# Editing an antibody against a Coriobacteriia response regulator

The target, a response regulator transcription factor from Coriobacteriia (possibly one domain of it): MPHRGAYYGLTEREIDVMHLFATGRTAARVREELVISAGTVNTHALHIYQKMDVHSRQELIEKVAAADLDAMVR

The starting antibody Fv: VH: QVQLVQSGAEVKKPGSSVKVSCKASGYTITYDWVHWVRQAPGQGLEWMGWIDPGYDIIQYNEKFKGRVTITADKSTSTAYMELSSLRSEDTAVYYCARINSDSSYWGQGTTVTVSS VL: DIQMTQSPSSLSASVGDRVTITCKASQNIGSKLAWYQQKPGKAPKSLISSANILQSGVPSRFSGSGSGTDFTLTISSLQPEDFATYFCQQFSNLTYTFGQGTKVEIK

Backbone model:
Amino acid sequence: MPHRGAYYGLTEREIDVMHLFATGRTAARVREELVISAGTVNTHALHIYQKMDVHSRQELIEKVAAADLDAMVR
Amino acid sequence: QVQLVQSGAEVKKPGSSVKVSCKASGYTITYDWVHWVRQAPGQGLEWMGWIDPGYDIIQYNEKFKGRVTITADKSTSTAYMELSSLRSEDTAVYYCARINSDSSYWGQGTTVTVSS
Amino acid sequence: DIQMTQSPSSLSASVGDRVTITCKASQNIGSKLAWYQQKPGKAPKSLISSANILQSGVPSRFSGSGSGTDFTLTISSLQPEDFATYFCQQFSNLTYTFGQGTKVEIK
Repeated sequence: MPHRGAYYGLTEREIDVMHLFATGRTAARVREELVISAGTVNTHALHIYQKMDVHSRQELIEKVAAADLDAMVR
Repeated sequence: QVQLVQSGAEVKKPGSSVKVSCKASGYTITYDWVHWVRQAPGQGLEWMGWIDPGYDIIQYNEKFKGRVTITADKSTSTAYMELSSLRSEDTAVYYCARINSDSSYWGQGTTVTVSS
Repeated sequence: DIQMTQSPSSLSASVGDRVTITCKASQNIGSKLAWYQQKPGKAPKSLISSANILQSGVPSRFSGSGSGTDFTLTISSLQPEDFATYFCQQFSNLTYTFGQGTKVEIK
């Protein structure tokens, strides 16, 4: 199924980070699961926030949930 | 009610550091970014940076990068701003704020005076 | 970096006057602009979000307009309690920038 993250122009790595954030993962857990530095997580998150035009974690969760629901009903 | 309550006024010497706290109540601190904005006497508002407390994602105003550290403690629902290598021009009221496209809520401000 | 320039820096007006304050962005910010009112010794208060959306509890004499780079705050009939400094603020990127402020004085 196509991910809404690709619709926002997210890279494959940004989609991975986005989904971990949306599931409630901490930044530390994201670093551990993806084996990347804190600075790299921050950079990915800033790009995600900018590309999705989100200004809160709740907005991110809502936009991801809306995209997943839309993909299901398609 | 949403409230942001800041730590008290501080008098500091040049070259030292100050750490201002901002305790949030009436909402989950991880749901909104916390901004830091300062205002020197008789001057306008100057944005210093924000933190997403849920993930410790931070953006700084480049002017302050290297001197400012913004953090948050989710367990106490408190954000912090630390400014180092203080100079007299850092004398200002420092505000924390919850700013988004729908609303803004501001702390009462913390006066920091830097004098020799 | 996005710079915000307000005009005028200060103005004097009489109760009942129509007051207009402008804000210019150094690049296109769409409608991602807010207006704030600040009275001496107080934290800023949000008046307008997203260029033209009046915040709850703000009197209807306040209105905002514009998009792109040119924005206007209008007070249709100035009241004594409107003595304050007004700031615009862009939020079109992950950085946030305030204009330098406009002081409104009653004459």

Nothing here was measured: both the structures and the effects on binding are model predictions. H: and L: mark heavy- and light-chain residues, numbered sequentially along each chain; target residues carry no prefix.

The site spans helix residues F21, A27, N42 to Q50 and R57, plus the loop from D53 to S56. At the start, H:W33, H:W50, H:I57 and L:L94 gather around Y49, which hydrogen-bonds to H:D52. H:Y55 lies against F21, A27 and R57, while L:K32 forms a salt bridge with D53.

## Round 1: H:30, H:52 and H:55

With T to H at position H:30, D to G at H:52 and Y to F at H:55, predicted affinity is lower. The variant has no reliable pose. It removes the groups that hydrogen-bonded to Y49, R57 and the F21 backbone, a plausible cost, though no edit can be singled out. The starting design remains the running best.

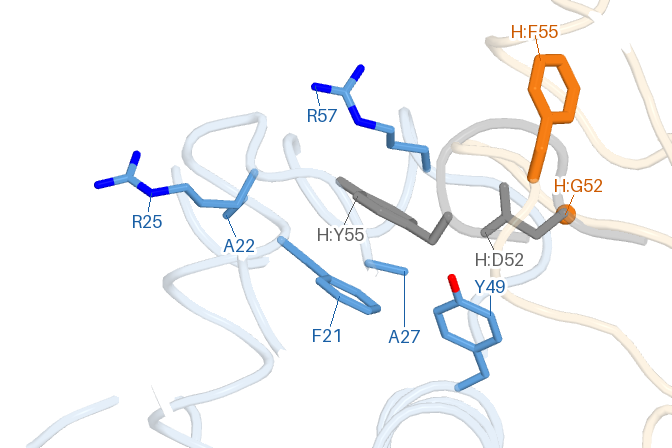
Y to F at H:55 and D to G at H:52, laid onto the earlier pose near F21, Y49 and R57, with old side chains gray, new ones orange and target residues blue. In every panel, a dashed line is a polar contact in that particular model; only those that persist from model to model count as bonds in the text.

## Round 2: histidine at H:31

Y to H at position H:31 leaves predicted affinity about level and is not kept. Either ring only grazes R57 and Q58.

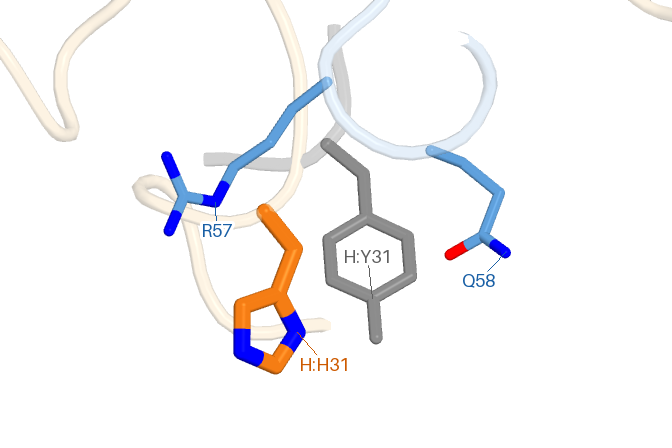
Y to H at H:31, beside R57 and Q58.

## Round 3: glutamate at H:31

Y to E at position H:31 is predicted to be harmless, but offers no gain and is dropped. Despite its negative charge, glutamate forms no salt bridge with R57. Nearby, H:Y55 trades its hydrogen bond to R57 for a backbone bond with A27.

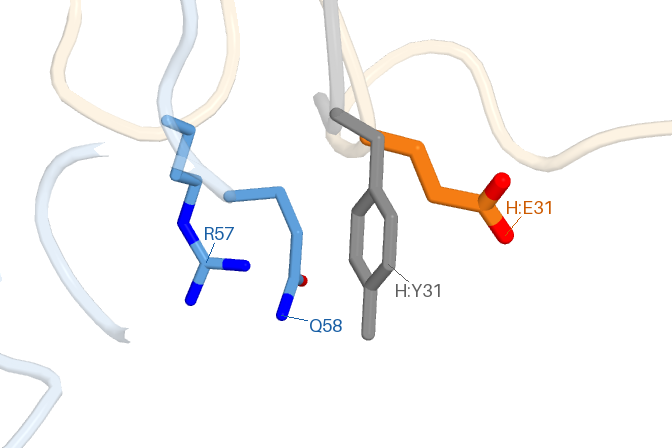
Y to E at H:31, with R57 and Q58.

## Round 4: L:32, L:94 and L:96

Combining K to Q at position L:32, L to F at L:94 and Y to T at L:96 ranks far worse, and is discarded. No dependable pose emerges. Losing the charge that paired with D53 could matter, as could forcing a ring against L46, Y49 and Q50.

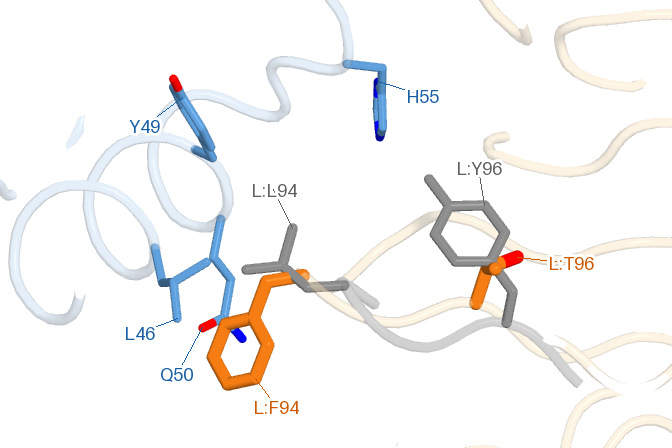
L to F at L:94 and Y to T at L:96, near L46, Y49, Q50 and H55.

## Round 5: glutamine at H:32

D to Q at position H:32 raises predicted affinity, giving a new running best. The longer, neutral side chain only brushes S56 and Q58. However, its neighbor H:Y31 gains backbone hydrogen bonds with R57 and Q58 and packs on I61, suggesting that CDR-H1 now sits better against this helix.

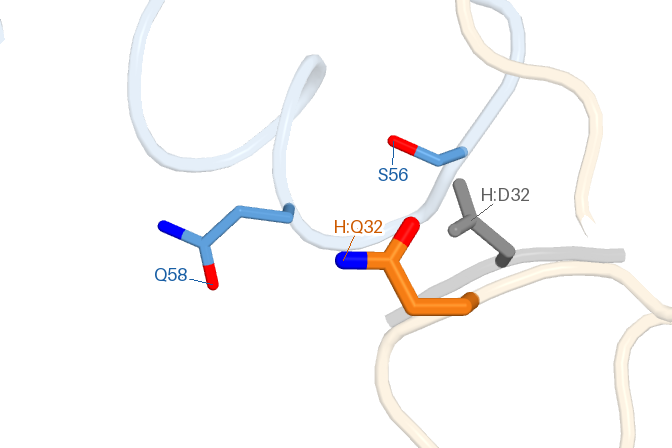
D to Q at H:32, beside S56 and Q58.

## Round 6: phenylalanine at L:92

S to F at position L:92 scores about even with the running best and is left out. Like serine, the ring scarcely reaches Q50 or D53.

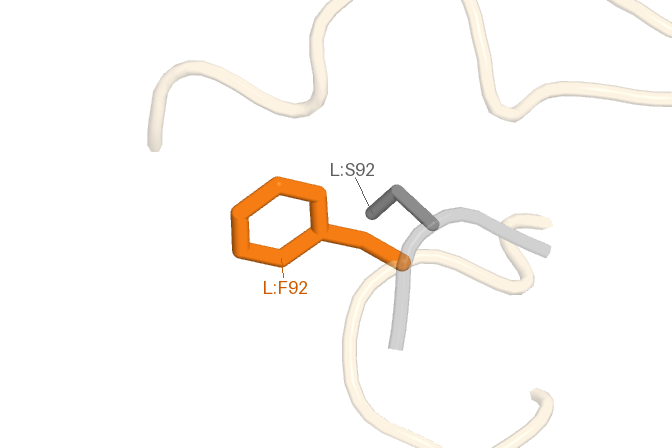
S to F at L:92, with no target residue close enough to draw.

## Round 7: H:55 and H:57

Predicted affinity decreases sharply with Y to L at position H:55 and I to K at H:57, so neither stays. Leucine keeps F21 and R57 but loses tyrosine's hydrogen bonds and its contact with R25 through A27. Lysine hydrogen-bonds to N42 but leaves Y49, and its charge may suit this largely nonpolar patch poorly.

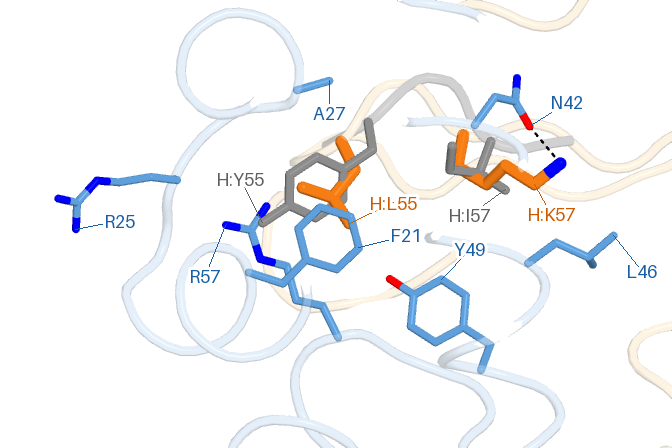
Y to L at H:55 and I to K at H:57, among F21, A27, N42, Y49 and R57.

## Round 8: H:31 and H:54

Y to L at position H:31 with G to A at H:54 ranks better, and both carry forward. Leucine retains the backbone bonds to R57 and Q58 while giving up packing on R57 and I61. Alanine hardly touches R57, and H:I58 gains a backbone bond to N42. These contacts don't clearly explain the gain.

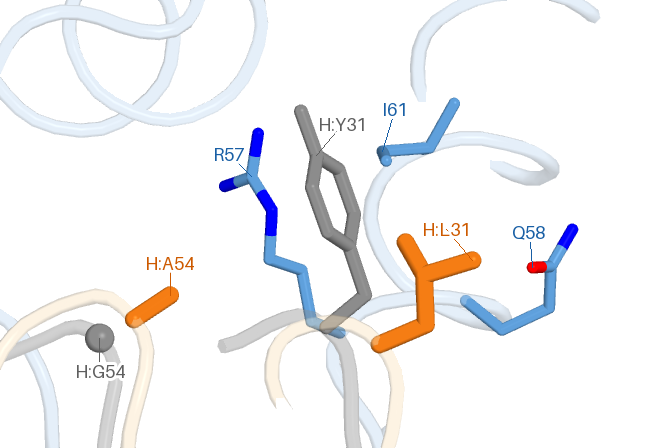
Y to L at H:31 and G to A at H:54, near R57, Q58 and I61.

## Round 9: H:55 and L:93

Together, Y to I at position H:55 and N to T at L:93 are predicted to be helpful, and join the running best. Isoleucine gives up tyrosine's side-chain hydrogen bonds, but nestles against F21 and the G24 to T26 loop, bonding backbone to backbone with A27. H:A54 now packs on R57, and H:D52 releases Y49. L:93 stays peripheral, so H:55 seems the likelier contributor.

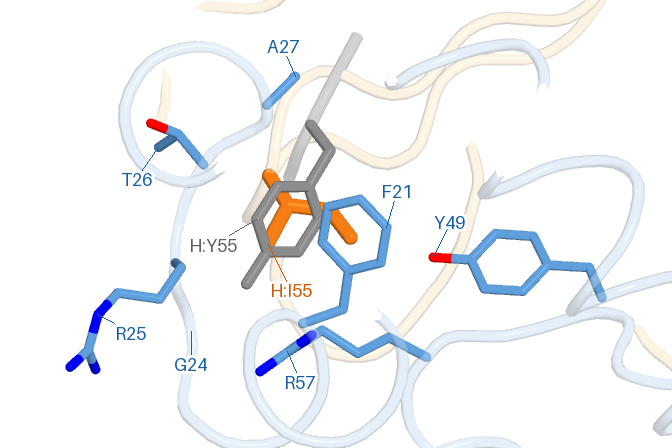
Y to I at H:55, against F21, G24, R25, T26 and A27.

## Round 10: phenylalanine at L:92 again

On this newer background, S to F at position L:92 leaves predicted affinity essentially unchanged and is not adopted. Both residues hydrogen-bond to Q50 through their backbone, which needs no particular side chain.

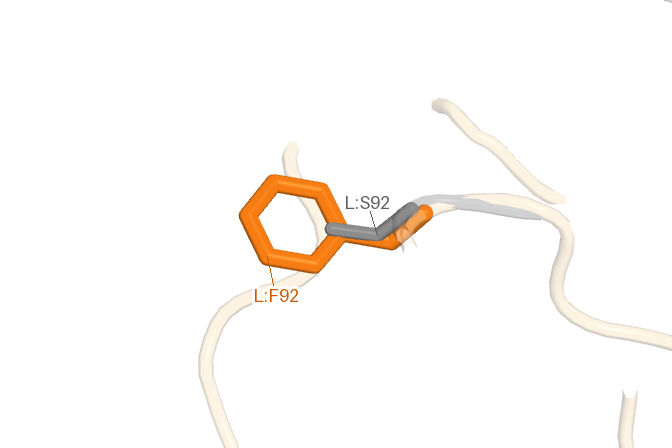
S to F at L:92, with no target residue within drawing range.

## Round 11: H:52 and H:54

D to S at position H:52 plus A to V at H:54 scores far below the running best, which stands. The model finds no convincing pose. Both original residues packed on R57, so losing the acid or crowding the arginine with valine could be responsible.

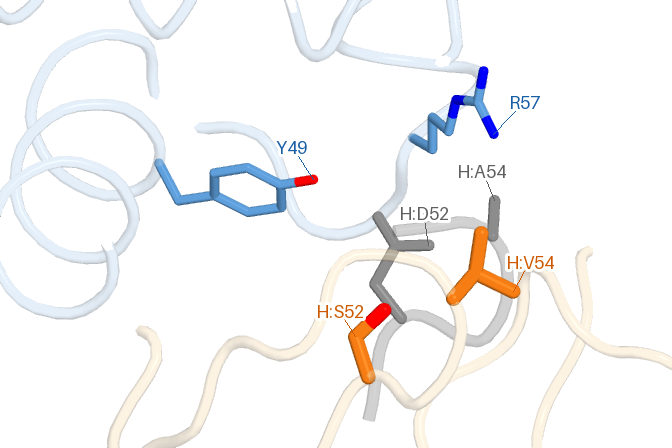
D to S at H:52 and A to V at H:54, near Y49 and R57.

## Round 12: H:57, L:92 and L:94

Predicted affinity increases with I to L at position H:57, S to F at L:92 and L to I at L:94, and all three are kept. Leucine, branching farther from the backbone, trades N42 for A27 while holding F21, A45 and Y49. H:D52 gains a salt bridge with R57, and H:Q59 bonds to the N42 backbone. L:I94 keeps L46 and Y49, though both light-chain positions loosen from Q50. Credit can't be divided, but the L:92 edit alone made no real difference earlier.

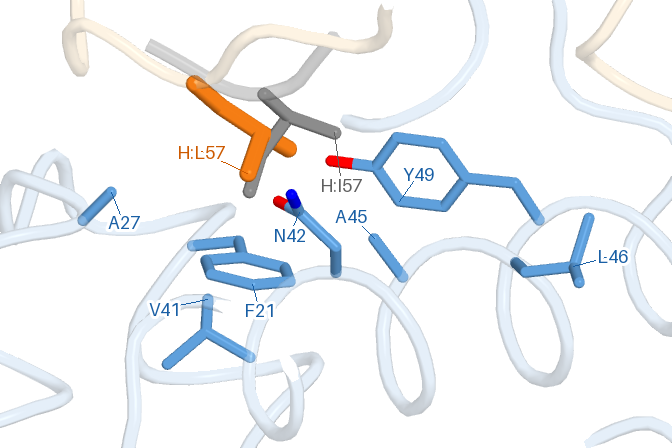
I to L at H:57, among F21, A27, N42, A45 and Y49.

## Round 13: H:30 and H:52

T to D at position H:30 with D to S at H:52 is predicted to be very harmful, and is rejected. Serine loses the salt bridge and packing with R57, and the new aspartate only skims that arginine. The acid's placement apparently matters.

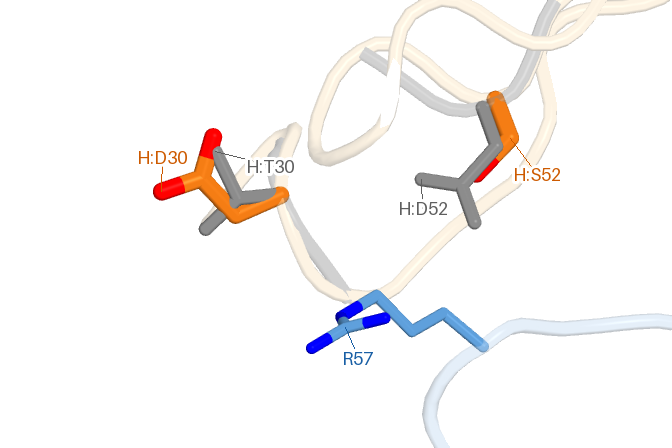
T to D at H:30 and D to S at H:52, around R57.

## Round 14: tyrosine at H:55

Restoring the original residue, I to Y at position H:55, ranks much worse, so isoleucine stays. Tyrosine regains hydrogen bonds to R57 and the F21 backbone, but loses the G24 to T26 loop and the A27 bond. H:D52 also switches from R57 back to Y49. This lone edit suggests that, here, fitting the loop and preserving the salt bridge outweigh the hydroxyl's bonds.

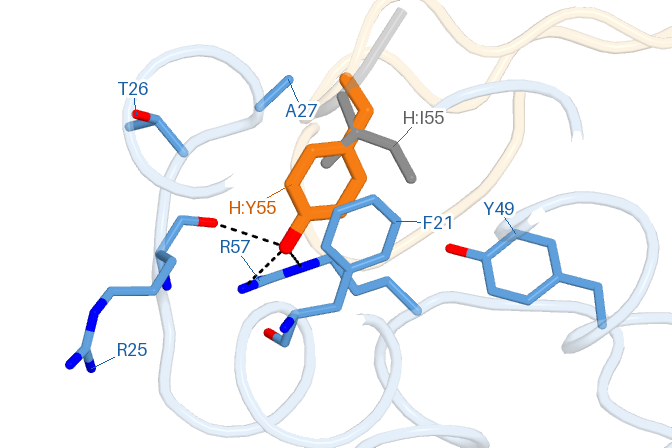
I to Y at H:55, with the old binder laid onto the new pose, near F21, R25, T26, A27 and R57.

## Round 15: alanine at H:57

Predicted affinity is far lower after L to A at position H:57, and leucine is retained. A methyl group loses F21 and A27 and barely reaches A45 and Y49. The H:D52 salt bridge disappears too, so leucine's bulk probably both fills the patch and positions CDR-H2.

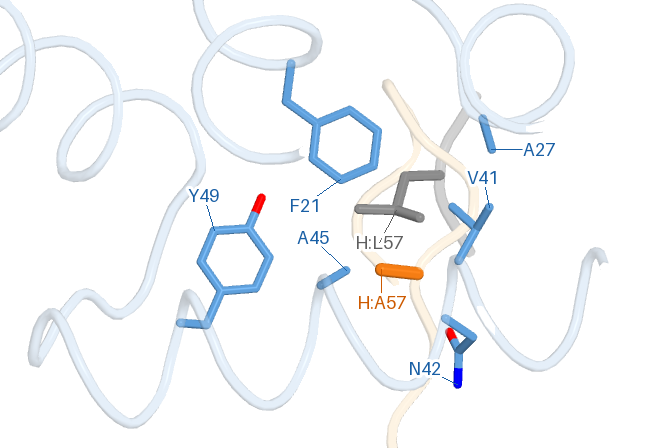
L to A at H:57, facing F21, A27, A45 and Y49.

## Round 16: H:52, H:58 and L:92

The combination of D to I at position H:52, I to V at H:58 and F to K at L:92 scores far below the running best and is set aside. No trustworthy pose results. H:58 and L:92 had only marginal contacts, making the lost charge opposite R57 the leading suspect.

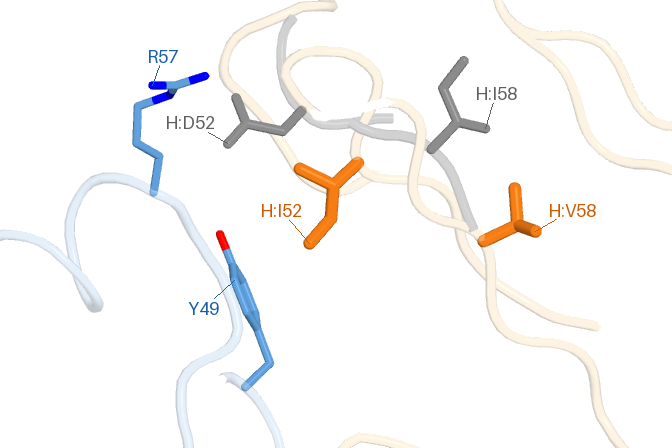
D to I at H:52 and I to V at H:58, with Y49 and R57.

## What this target wants

The overall best is the round 12 design, which ranks far better than the start and has a confidently predicted interface: VH: QVQLVQSGAEVKKPGSSVKVSCKASGYTITLQWVHWVRQAPGQGLEWMGWIDPAIDLIQYNEKFKGRVTITADKSTSTAYMELSSLRSEDTAVYYCARINSDSSYWGQGTTVTVSS VL: DIQMTQSPSSLSASVGDRVTITCKASQNIGSKLAWYQQKPGKAPKSLISSANILQSGVPSRFSGSGSGTDFTLTISSLQPEDFATYFCQQFFTITYTFGQGTKVEIK

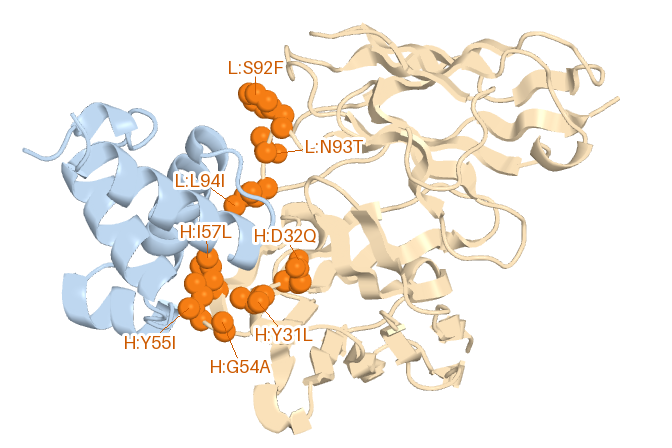
The final complex, target pale blue and binder pale orange, with side chains that differ from the start as orange spheres.

The predictions favor a CDR-H2 that pairs aliphatic packing with a well-placed acid: isoleucine at H:55 against F21 and the adjoining loop, leucine at H:57 across F21, A27, A45 and Y49, and aspartate at H:52 facing R57, with a small alanine at H:54. In CDR-H1 they favor glutamine at H:32, which ends up hydrogen-bonded to Q58, while H:31 binds through its backbone and tolerates varied side chains.

H:W33 and H:W50 pack on Y49, and H:S101 bonds to E59, though none was varied. The light chain supplies a positive L:K32 for D53, an aliphatic L:I94 for L46 and Y49, and aromatic L:F91 and L:Y96 for H55.

The predictions argue against shrinking H:57 or returning tyrosine to H:55. Replacing H:D52 also looks risky: every such variant ranks worse, although each carries other edits. The same caution applies to lysine at H:57 and to changing L:32, L:94 and L:96 together.